# Remodelling a minibinder against a Campylobacter phage tail protein

The surface covered here is mostly β-strand, with an exposed strand edge beside a patch of nonpolar side chains and a few charged residues around the margins. It belongs to the target, a phage tail protein from an unclassified Campylobacter, possibly just one domain of it.

Target: MATQRVKNISYLARVELDLSEAEVSGDIFIIPSGAEILALNVEVAEAGDAGLKIDLGLNDSAEFFANDLTIDILGNHASSVVTTSTKESLINYTLSTNATQGKLIFRLHYFLPSEILAEY

Starting 73-residue minibinder: HKYIRQEMYAQVYFKDEKEMENFVKNEVKRIEDLAKNFGMTAYIEVFIEDVKDDDGEDWIRVTFDIEIRYDDD

Predicted structure:
């Protein structure tokens, strides 16, 4: 029976965004290459402007994780996308318009297979 | 361009102290380099603690508590 020692490290990451101070688009998370992205969620902790929506993207793909999520009412959204990053990457957002109010909490769960890290 | 403060948390368990020390060194470097490549700085706290699991077995628990943000100091 052959076993290979692999140390996985799992990160829980969190960002708060105050919509009254937010630009129409911006960065949320940075993630390493080879990350297994398991969950990306948005909590609407304070409602945004009426009709306000948000897209969640990966690098240049602005809707990769989610498109037109409603953020003008309290609640939670979960992306259905589970993927592996192929390079060091940015998770980003785009609002449907400029915002004047609201608060979002983004949560990300990813892990790294740590087989390469075990060599050191 | 607005500052985004990415807070990250992880825990990892080891049996061997030397293996743990090598992992911590490499992981700290990897996170610092990741942040640097995006023009950010990582502020990393590492906590190392001897613990017992539910079966009474001894472990070394490492906790990473990380904040990544843009350089504006």
């Amino acid at each position: 029976m052959a076993t290979q020692r692999v140390k996985n490290i799992s990160y829980l990451a969190r960002v708060e965004l105050d919509l009254s101070e937010a630009e129409v688009s911006g960065d949320i998370f940075i993630i390493p290459s080879g990350a297994e992205i398991l969950a990306l969620n948005v909590e609407v902790a304070e409602a945004g402007d009426a009709g306000l929506k948000i897209d969640l993207g990966l690098n240049d793909s602005a809707e990769f994780f989610a498109n037109d999520l409603t953020i003008d009412i309290l609640g939670n959204h979960a992306s259905s996308v589970v993927t592996t990053s192929t390079k060091e990457s940015l998770i980003n957002y785009t609002l449907s318009t400029n915002a004047t109010q609201g608060k979002l909490i983004f949560r990300l769960h990813y892990f790294l297979p740590s087989e390469i890290l075990a060599e050191y | 361009h607005k500052y985004i403060r990415q807070e990250m948390y992880a825990q990892v368990y080891f049996k061997d102290e030397k293996e743990m020390e090598n992992f911590v060194k490499n992981e700290v470097k990897r996170i610092e380099d990741l942040a640097k490549n995006f023009g950010m700085t990582a502020y990393i706290e590492v906590f190392i603690e001897d613990v017992k699991d539910d079966d009474g077995e001894d472990w070394i628990r490492v906790t990473f508590d990380i904040e990544i943000r843009y350089d504006d100091d």

The binder's first strand pairs with the target backbone at Leu12 and Arg14, while its helix runs across target Ile9, Tyr11 and Ile30. All structures and binding outcomes here come from computation, not measurement. Each mutant carries three binder substitutions and is compared with the baseline, the best design up to that point.

## Mutant 1

With p.Gln6Glu/p.Met8Phe/p.Ala10Trp, predicted binding is greatly reduced. Binder Gln6 hydrogen-bonds to the backbone of target Ile30; glutamate, lacking the amide donor, engages Phe29 instead. The new aromatics keep their predecessors' partners, but binder Glu27 and Phe64 leave target Ile9, suggesting crowding.

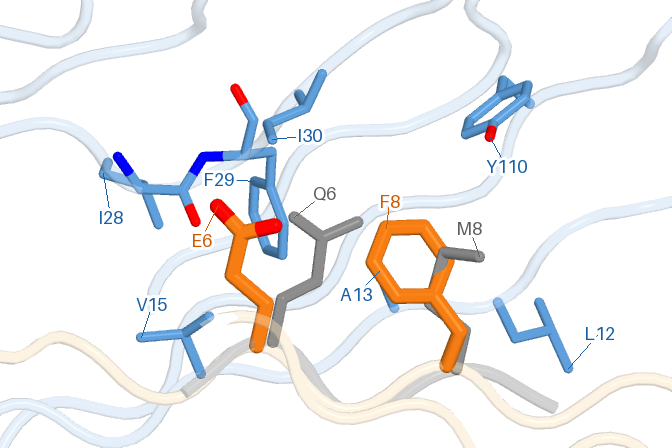
Binder p.Gln6Glu/p.Met8Phe near target Ala13, Phe29, Ile30 and Tyr110, with old side chains gray, new ones orange and target residues blue. Throughout, dashed lines are the polar contacts of just the one model drawn; only those that persist from model to model count as bonds in the text.

## Mutant 2

The p.Glu7Leu/p.Leu34Phe/p.Phe38Ala mutant is a poorer predicted binder. Leucine keeps the backbone pairing with target Arg14 but cannot form the salt bridge. On the helix, Phe34 misses target Glu88, and the much smaller Ala38 retains only target Ile30, abandoning Glu88, Ser89 and Leu90.

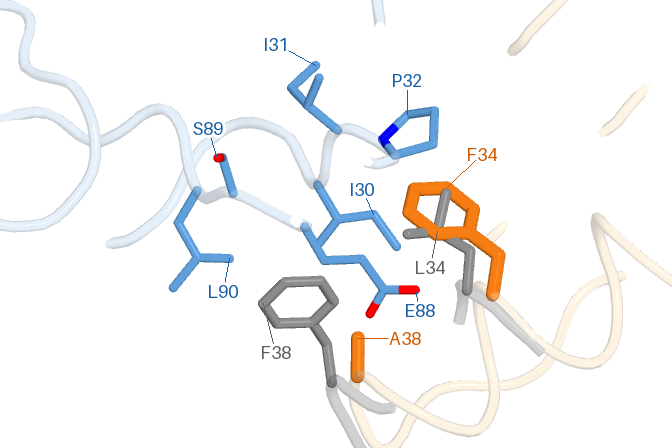
Binder p.Leu34Phe/p.Phe38Ala beside target Ile30, Pro32, Glu88 and Leu90.

## Mutant 3

The combination p.Glu27Phe/p.Leu34Gln/p.Phe38Trp is far inferior by the score. The binder cannot be placed reliably, so its new contacts are unknown. Plausible costs are losing Glu27's hydrogen bond to target Tyr11 and putting a polar amide against nonpolar target Ile30.

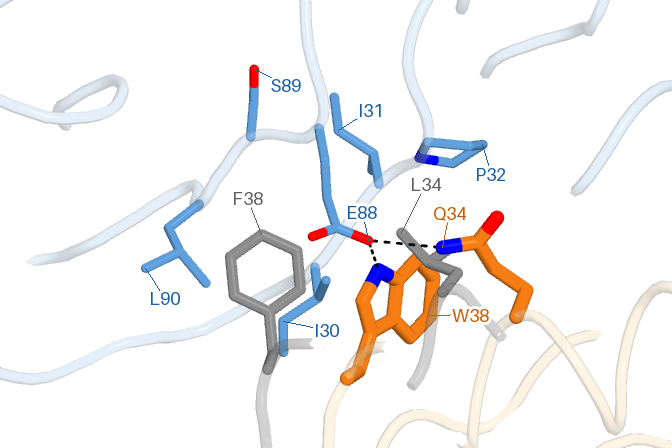
Binder p.Leu34Gln/p.Phe38Trp with target Ile30, Pro32, Glu88 and Leu90.

## Mutant 4

With p.Tyr3Leu/p.Ile4Pro/p.Glu7Asp, predicted binding is improved, and this becomes the baseline. In the binder's N-terminal loop, Tyr3 has no lasting partner, whereas leucine reaches target Asp27, Ile30 and Leu90. Proline keeps target Ile28 and trades Asp27 for Val15. The added nonpolar contact may outweigh the salt bridge to target Arg14, which the shorter aspartate gives up.

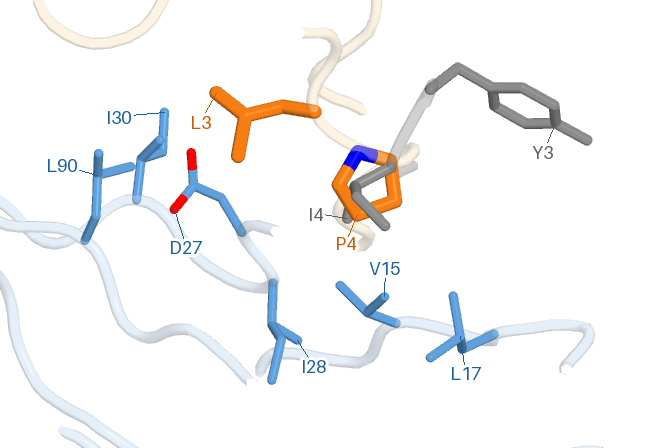
Binder p.Tyr3Leu/p.Ile4Pro among target Val15, Asp27, Ile28, Ile30 and Leu90.

## Mutant 5

The p.Pro4Phe/p.Gln6Asn/p.Tyr13Met mutant is a much poorer predicted binder. Asparagine, one carbon shorter, hydrogen-bonds to the backbone of target Ile28 instead of Ile30. Phenylalanine adds target Asp27, but binder Leu3 loses that residue and Ile30. Methionine forfeits the bond to the backbone at target Lys7.

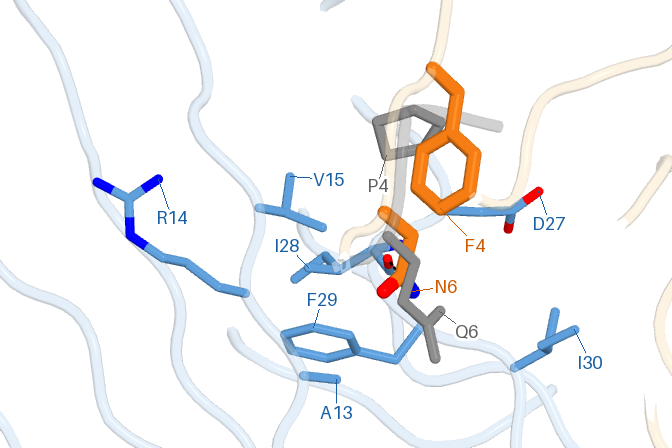
Binder p.Pro4Phe/p.Gln6Asn near target Val15, Ile28, Phe29 and Ile30.

## Mutant 6

Predicted binding is sharply reduced by p.Asp7Val/p.Glu19Lys/p.Phe23Met. Valine preserves the pairing with target Arg14, and lysine only grazes target Glu119. The likelier costs are at binder position 23, where flexible methionine loses the ring's contacts with target Lys7 and Ile9, and at binder Leu3, which leaves target Asp27 and Ile30.

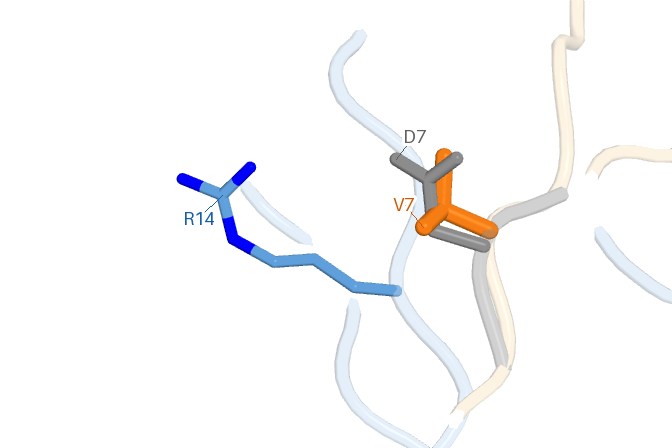
Binder p.Asp7Val opposite target Arg14.

## Mutant 7

The set p.Pro4Asn/p.Tyr13Phe/p.Arg30Lys is inferior by the score. Polar asparagine gives up proline's hold on target Val15 and Ile28, and binder Leu3 slips off target Ile30 and Leu90. Lysine loses arginine's contact with target Leu112, while phenylalanine keeps the backbone bond at target Lys7.

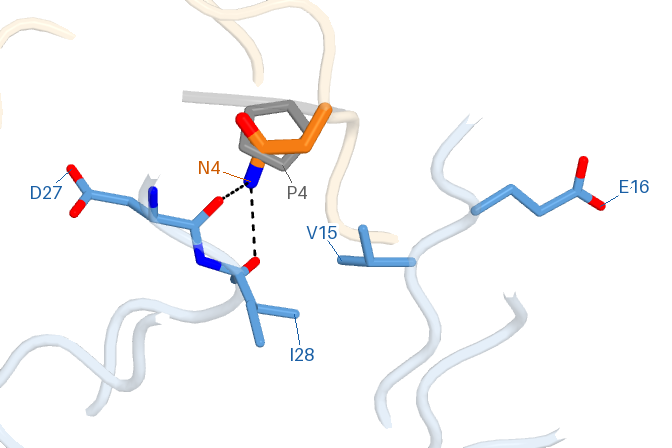
Binder p.Pro4Asn near target Val15, Asp27 and Ile28.

## Mutant 8

The p.Ile31Leu/p.Leu34Phe/p.Ile66Val mutant is a better predicted binder and is carried forward as the baseline. Binder Leu31 stays against target Tyr11, from which the smaller Val66 withdraws. The Phe34 ring covers target Ile30, Ile31 and Pro32, exchanging Glu88 for a more nonpolar footprint. That may help, but the same substitution appears in mutant 2 and is never tested alone.

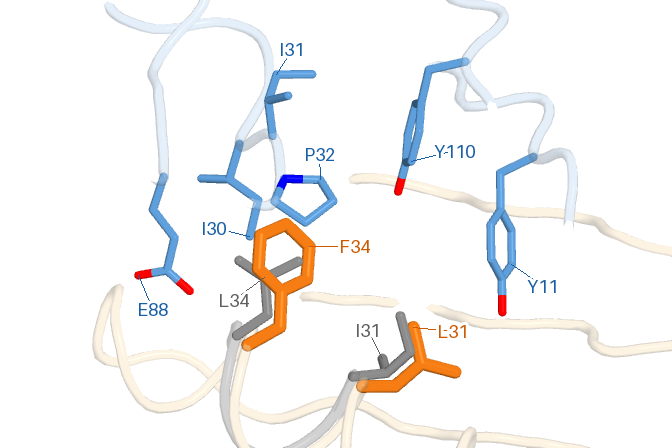
Binder p.Ile31Leu/p.Leu34Phe against target Tyr11, Ile30, Ile31 and Pro32.

## Mutant 9

With p.Phe14Tyr/p.Leu31Val/p.Phe38His, predicted binding is heavily reduced. Tyrosine loses target Lys7, and the shorter valine scarcely reaches target Tyr11. Histidine gains a hydrogen bond to target Glu88 but leaves Leu90, and binder Asn37 loses its own bond to that glutamate, so the new polar contact probably buys little.

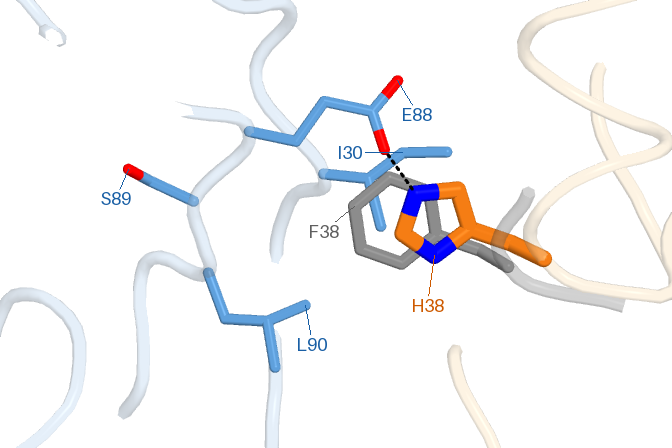
Binder p.Phe38His with target Ile30, Glu88 and Leu90.

## Mutant 10

Predicted binding is essentially unchanged by p.Asp7Glu/p.Ala10Gly/p.Asn37Asp, and the baseline stands. Glutamate restores the salt bridge to target Arg14. However, glycine makes only faint contact with target Ile9 and Tyr11, and aspartate replaces a hydrogen bond to target Glu88 with a nearby like charge. Gains and losses may cancel.

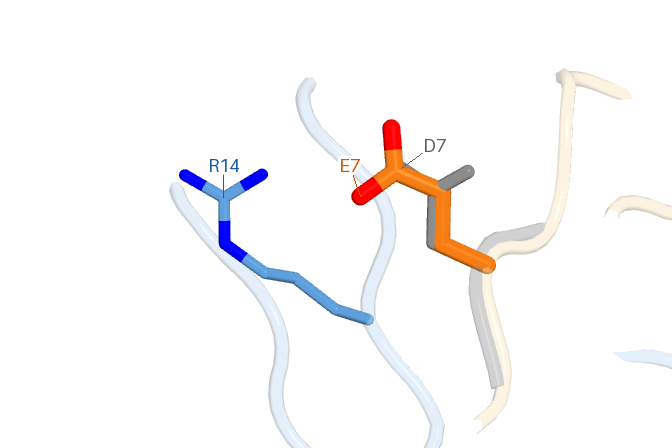
Binder p.Asp7Glu opposite target Arg14.

## Mutant 11

The p.Met8Gln/p.Glu27Pro/p.Phe34Leu mutant is much inferior by the score and has no dependable binding geometry. Proline could disrupt the binder's helix and cannot reproduce the hydrogen bond to target Tyr11. Glutamine brings polarity where methionine lies on target Tyr11 and Ala13.

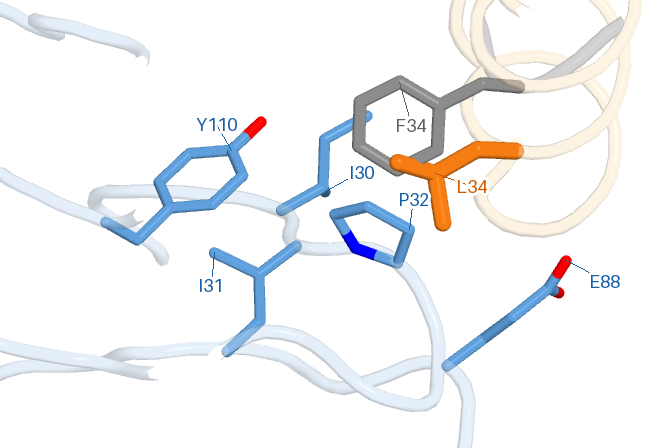
Binder p.Phe34Leu beside target Ile30, Ile31 and Pro32.

## Mutant 12

The combination p.Pro4Asn/p.Phe14Trp/p.Phe34Leu gives a far poorer predicted binder. Asparagine again leaves target Val15 and Ile28, and binder Leu3 loses target Leu90. Tryptophan still meets target Lys7, though binder Tyr13 loses its backbone bond there. Leucine keeps all of Phe34's partners, so the contacts do not implicate it.

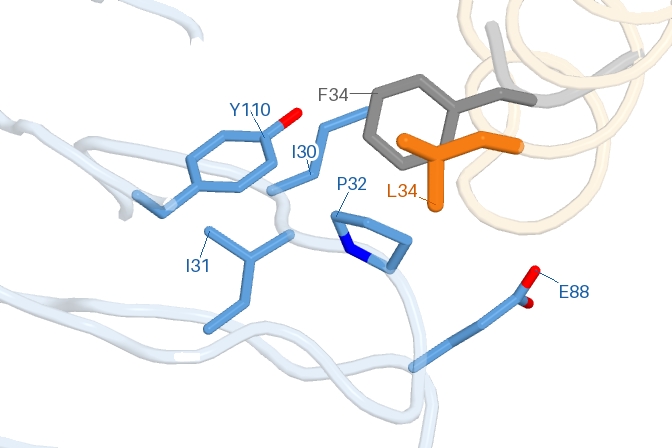
Binder p.Phe34Leu with target Ile30, Ile31, Pro32 and Glu88.

## Mutant 13

With p.Ala10Arg/p.Phe34Tyr/p.Phe64Glu, predicted binding is severely reduced, and the binder's placement is uncertain. Binder Ala10 and Phe64 both rest against target Ile9, where charged replacements would presumably be costly to bury. The tyrosine hydroxyl's effect cannot be separated from theirs.

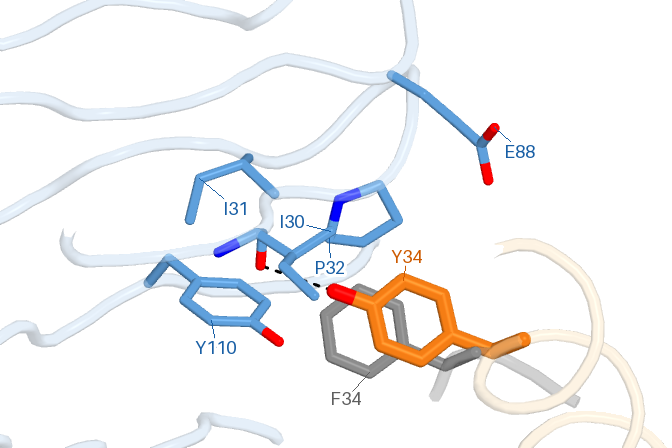
Binder p.Phe34Tyr near target Ile30, Pro32 and Tyr110.

## Mutant 14

The p.Leu3Ile/p.Gln6Glu/p.Leu31Arg mutant is far inferior by the score. No trustworthy complex emerges, leaving only inference. Glutamate again removes the donor for the backbone of target Ile30, arginine puts charge into a nonpolar contact with target Tyr11, and isoleucine reshapes the loop's contact with target Leu90.

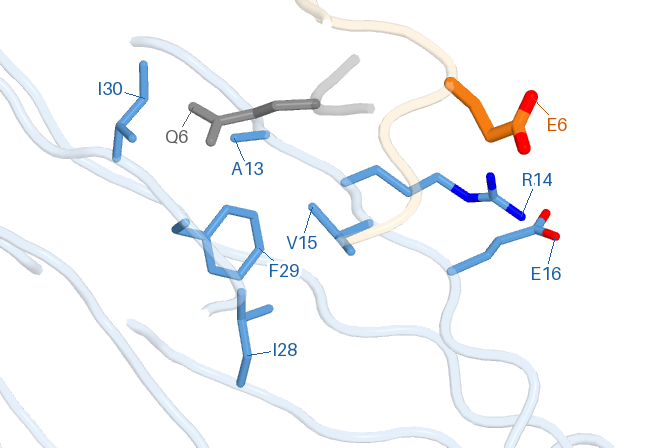
Binder p.Gln6Glu, overlaid on the earlier design's pose, near target Val15, Phe29 and Ile30.

## Mutant 15

Predicted binding is strongly reduced with p.Met8Leu/p.Glu27Leu/p.Arg30Tyr. Binder Leu8 and Tyr30 keep their predecessors' partners and add target Tyr110 and Ile116, respectively. Binder Leu27, however, cannot hydrogen-bond to target Tyr11, and both it and binder Leu31 leave that ring. Extra peripheral contact seems not to compensate.

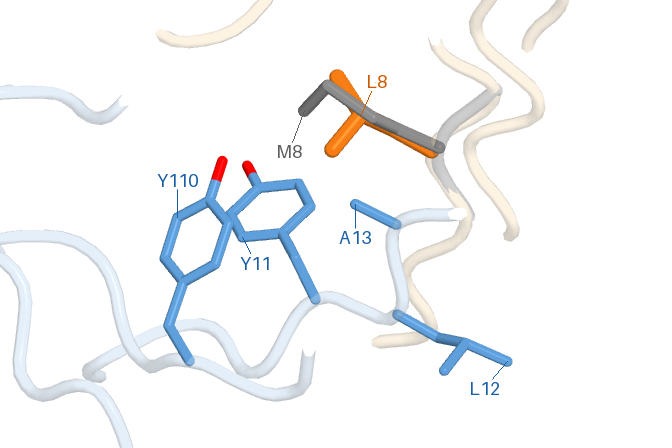
Binder p.Met8Leu among target Tyr11, Ala13 and Tyr110.

## Mutant 16

The set p.Val12Ile/p.Phe47Tyr/p.Asp55Asn leaves predicted binding about the same, and the baseline is kept. Isoleucine meets target Lys7 and Ile9 just as valine does. The other two positions have no persistent contact with the target before or after.

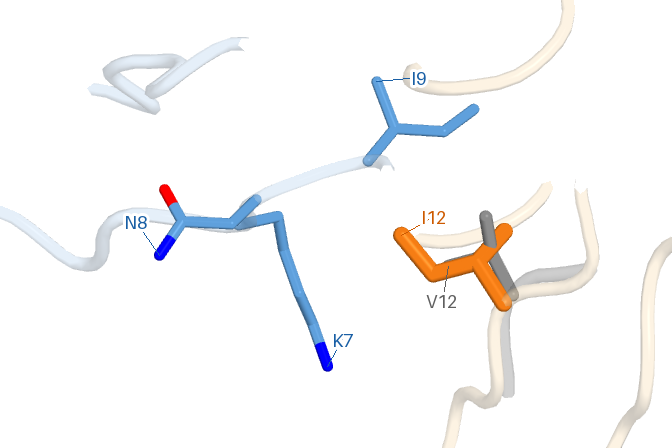
Binder p.Val12Ile beside target Lys7 and Ile9.

## Mutant 17

The p.His1Asn/p.Val12Ile/p.Phe34Arg mutant is a poorer predicted binder. Arginine hydrogen-bonds to target Tyr110 but loses target Ile31, while binder Asn37 and Met40 detach from target Glu88 and Ile30, respectively. Binder position 1 remains marginal. Binder Ile12 now only brushes target Asn8, but its tolerance in mutant 16 makes arginine the likelier cause.

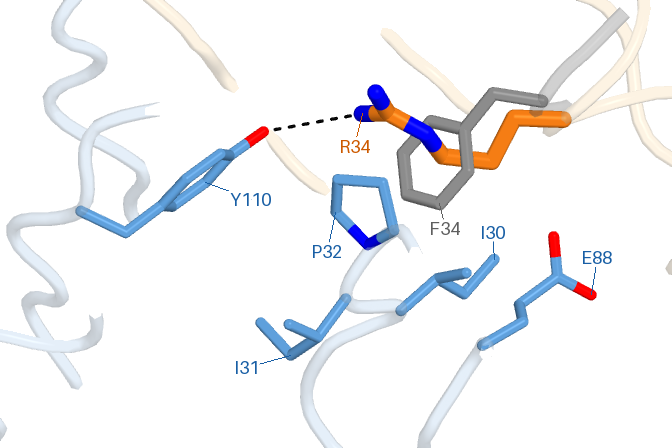
Binder p.Phe34Arg with target Ile30, Ile31, Pro32 and Tyr110.

## Mutant 18

With p.His1Tyr/p.Leu3Arg/p.Gln6Val, the design is far inferior by the score. Tyrosine settles against target Glu23, but arginine loses all of leucine's partners, and binder Pro4 leaves target Ile28. Valine keeps target Val15 and Phe29, yet its side chain cannot hydrogen-bond to the Ile30 backbone.

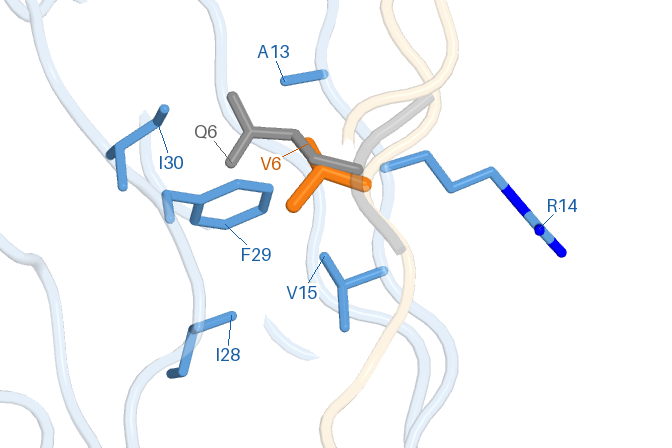
Binder p.Gln6Val near target Val15, Phe29 and Ile30.

## The final design

The best design overall is mutant 8, which carries p.Tyr3Leu/p.Ile4Pro/p.Glu7Asp/p.Ile31Leu/p.Leu34Phe/p.Ile66Val. It is a better predicted binder than the start, with a confidently modelled interface.

Final sequence: HKLPRQDMYAQVYFKDEKEMENFVKNEVKRLEDFAKNFGMTAYIEVFIEDVKDDDGEDWIRVTFDVEIRYDDD

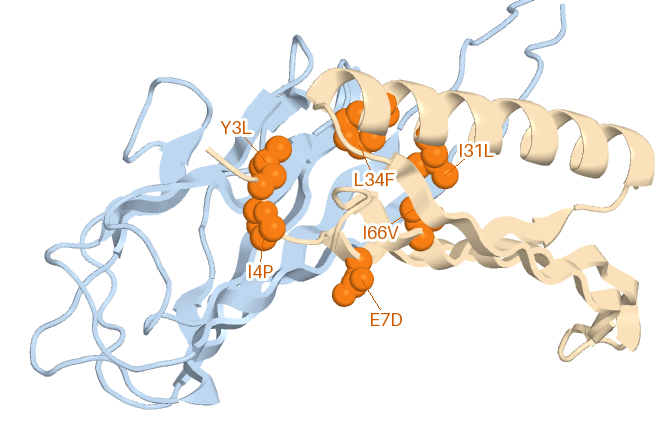
The final complex, with the target pale blue, the binder pale orange and side chains differing from the start as orange spheres.

## What this target wants

Because the substitutions come in groups, these preferences are inferred. The predictions favor a binder strand paired through Asp7, Tyr9 and Tyr13 with the target backbone at Arg14, Leu12 and Lys7; the salt bridge to Arg14 appears optional. They also favor glutamine at binder position 6 for the backbone of target Ile30, and glutamate at binder position 27 for target Tyr11. Every mutant replacing either is a much poorer predicted binder.

Around those hydrogen bonds, nonpolar side chains are favored. Binder Leu3, Phe34 and Phe38 surround target Ile30, and binder Pro4 covers target Val15 and Ile28. Against target Ile9 and Tyr11, the predictions prefer a small residue at binder position 10, valine or isoleucine at 12, and the cover given by Met8, Phe23, Leu31 and Phe64. They argue against charged or polar side chains in these nonpolar sites, bulk at binder position 10, proline within the helix, and peripheral contacts gained at the expense of central ones.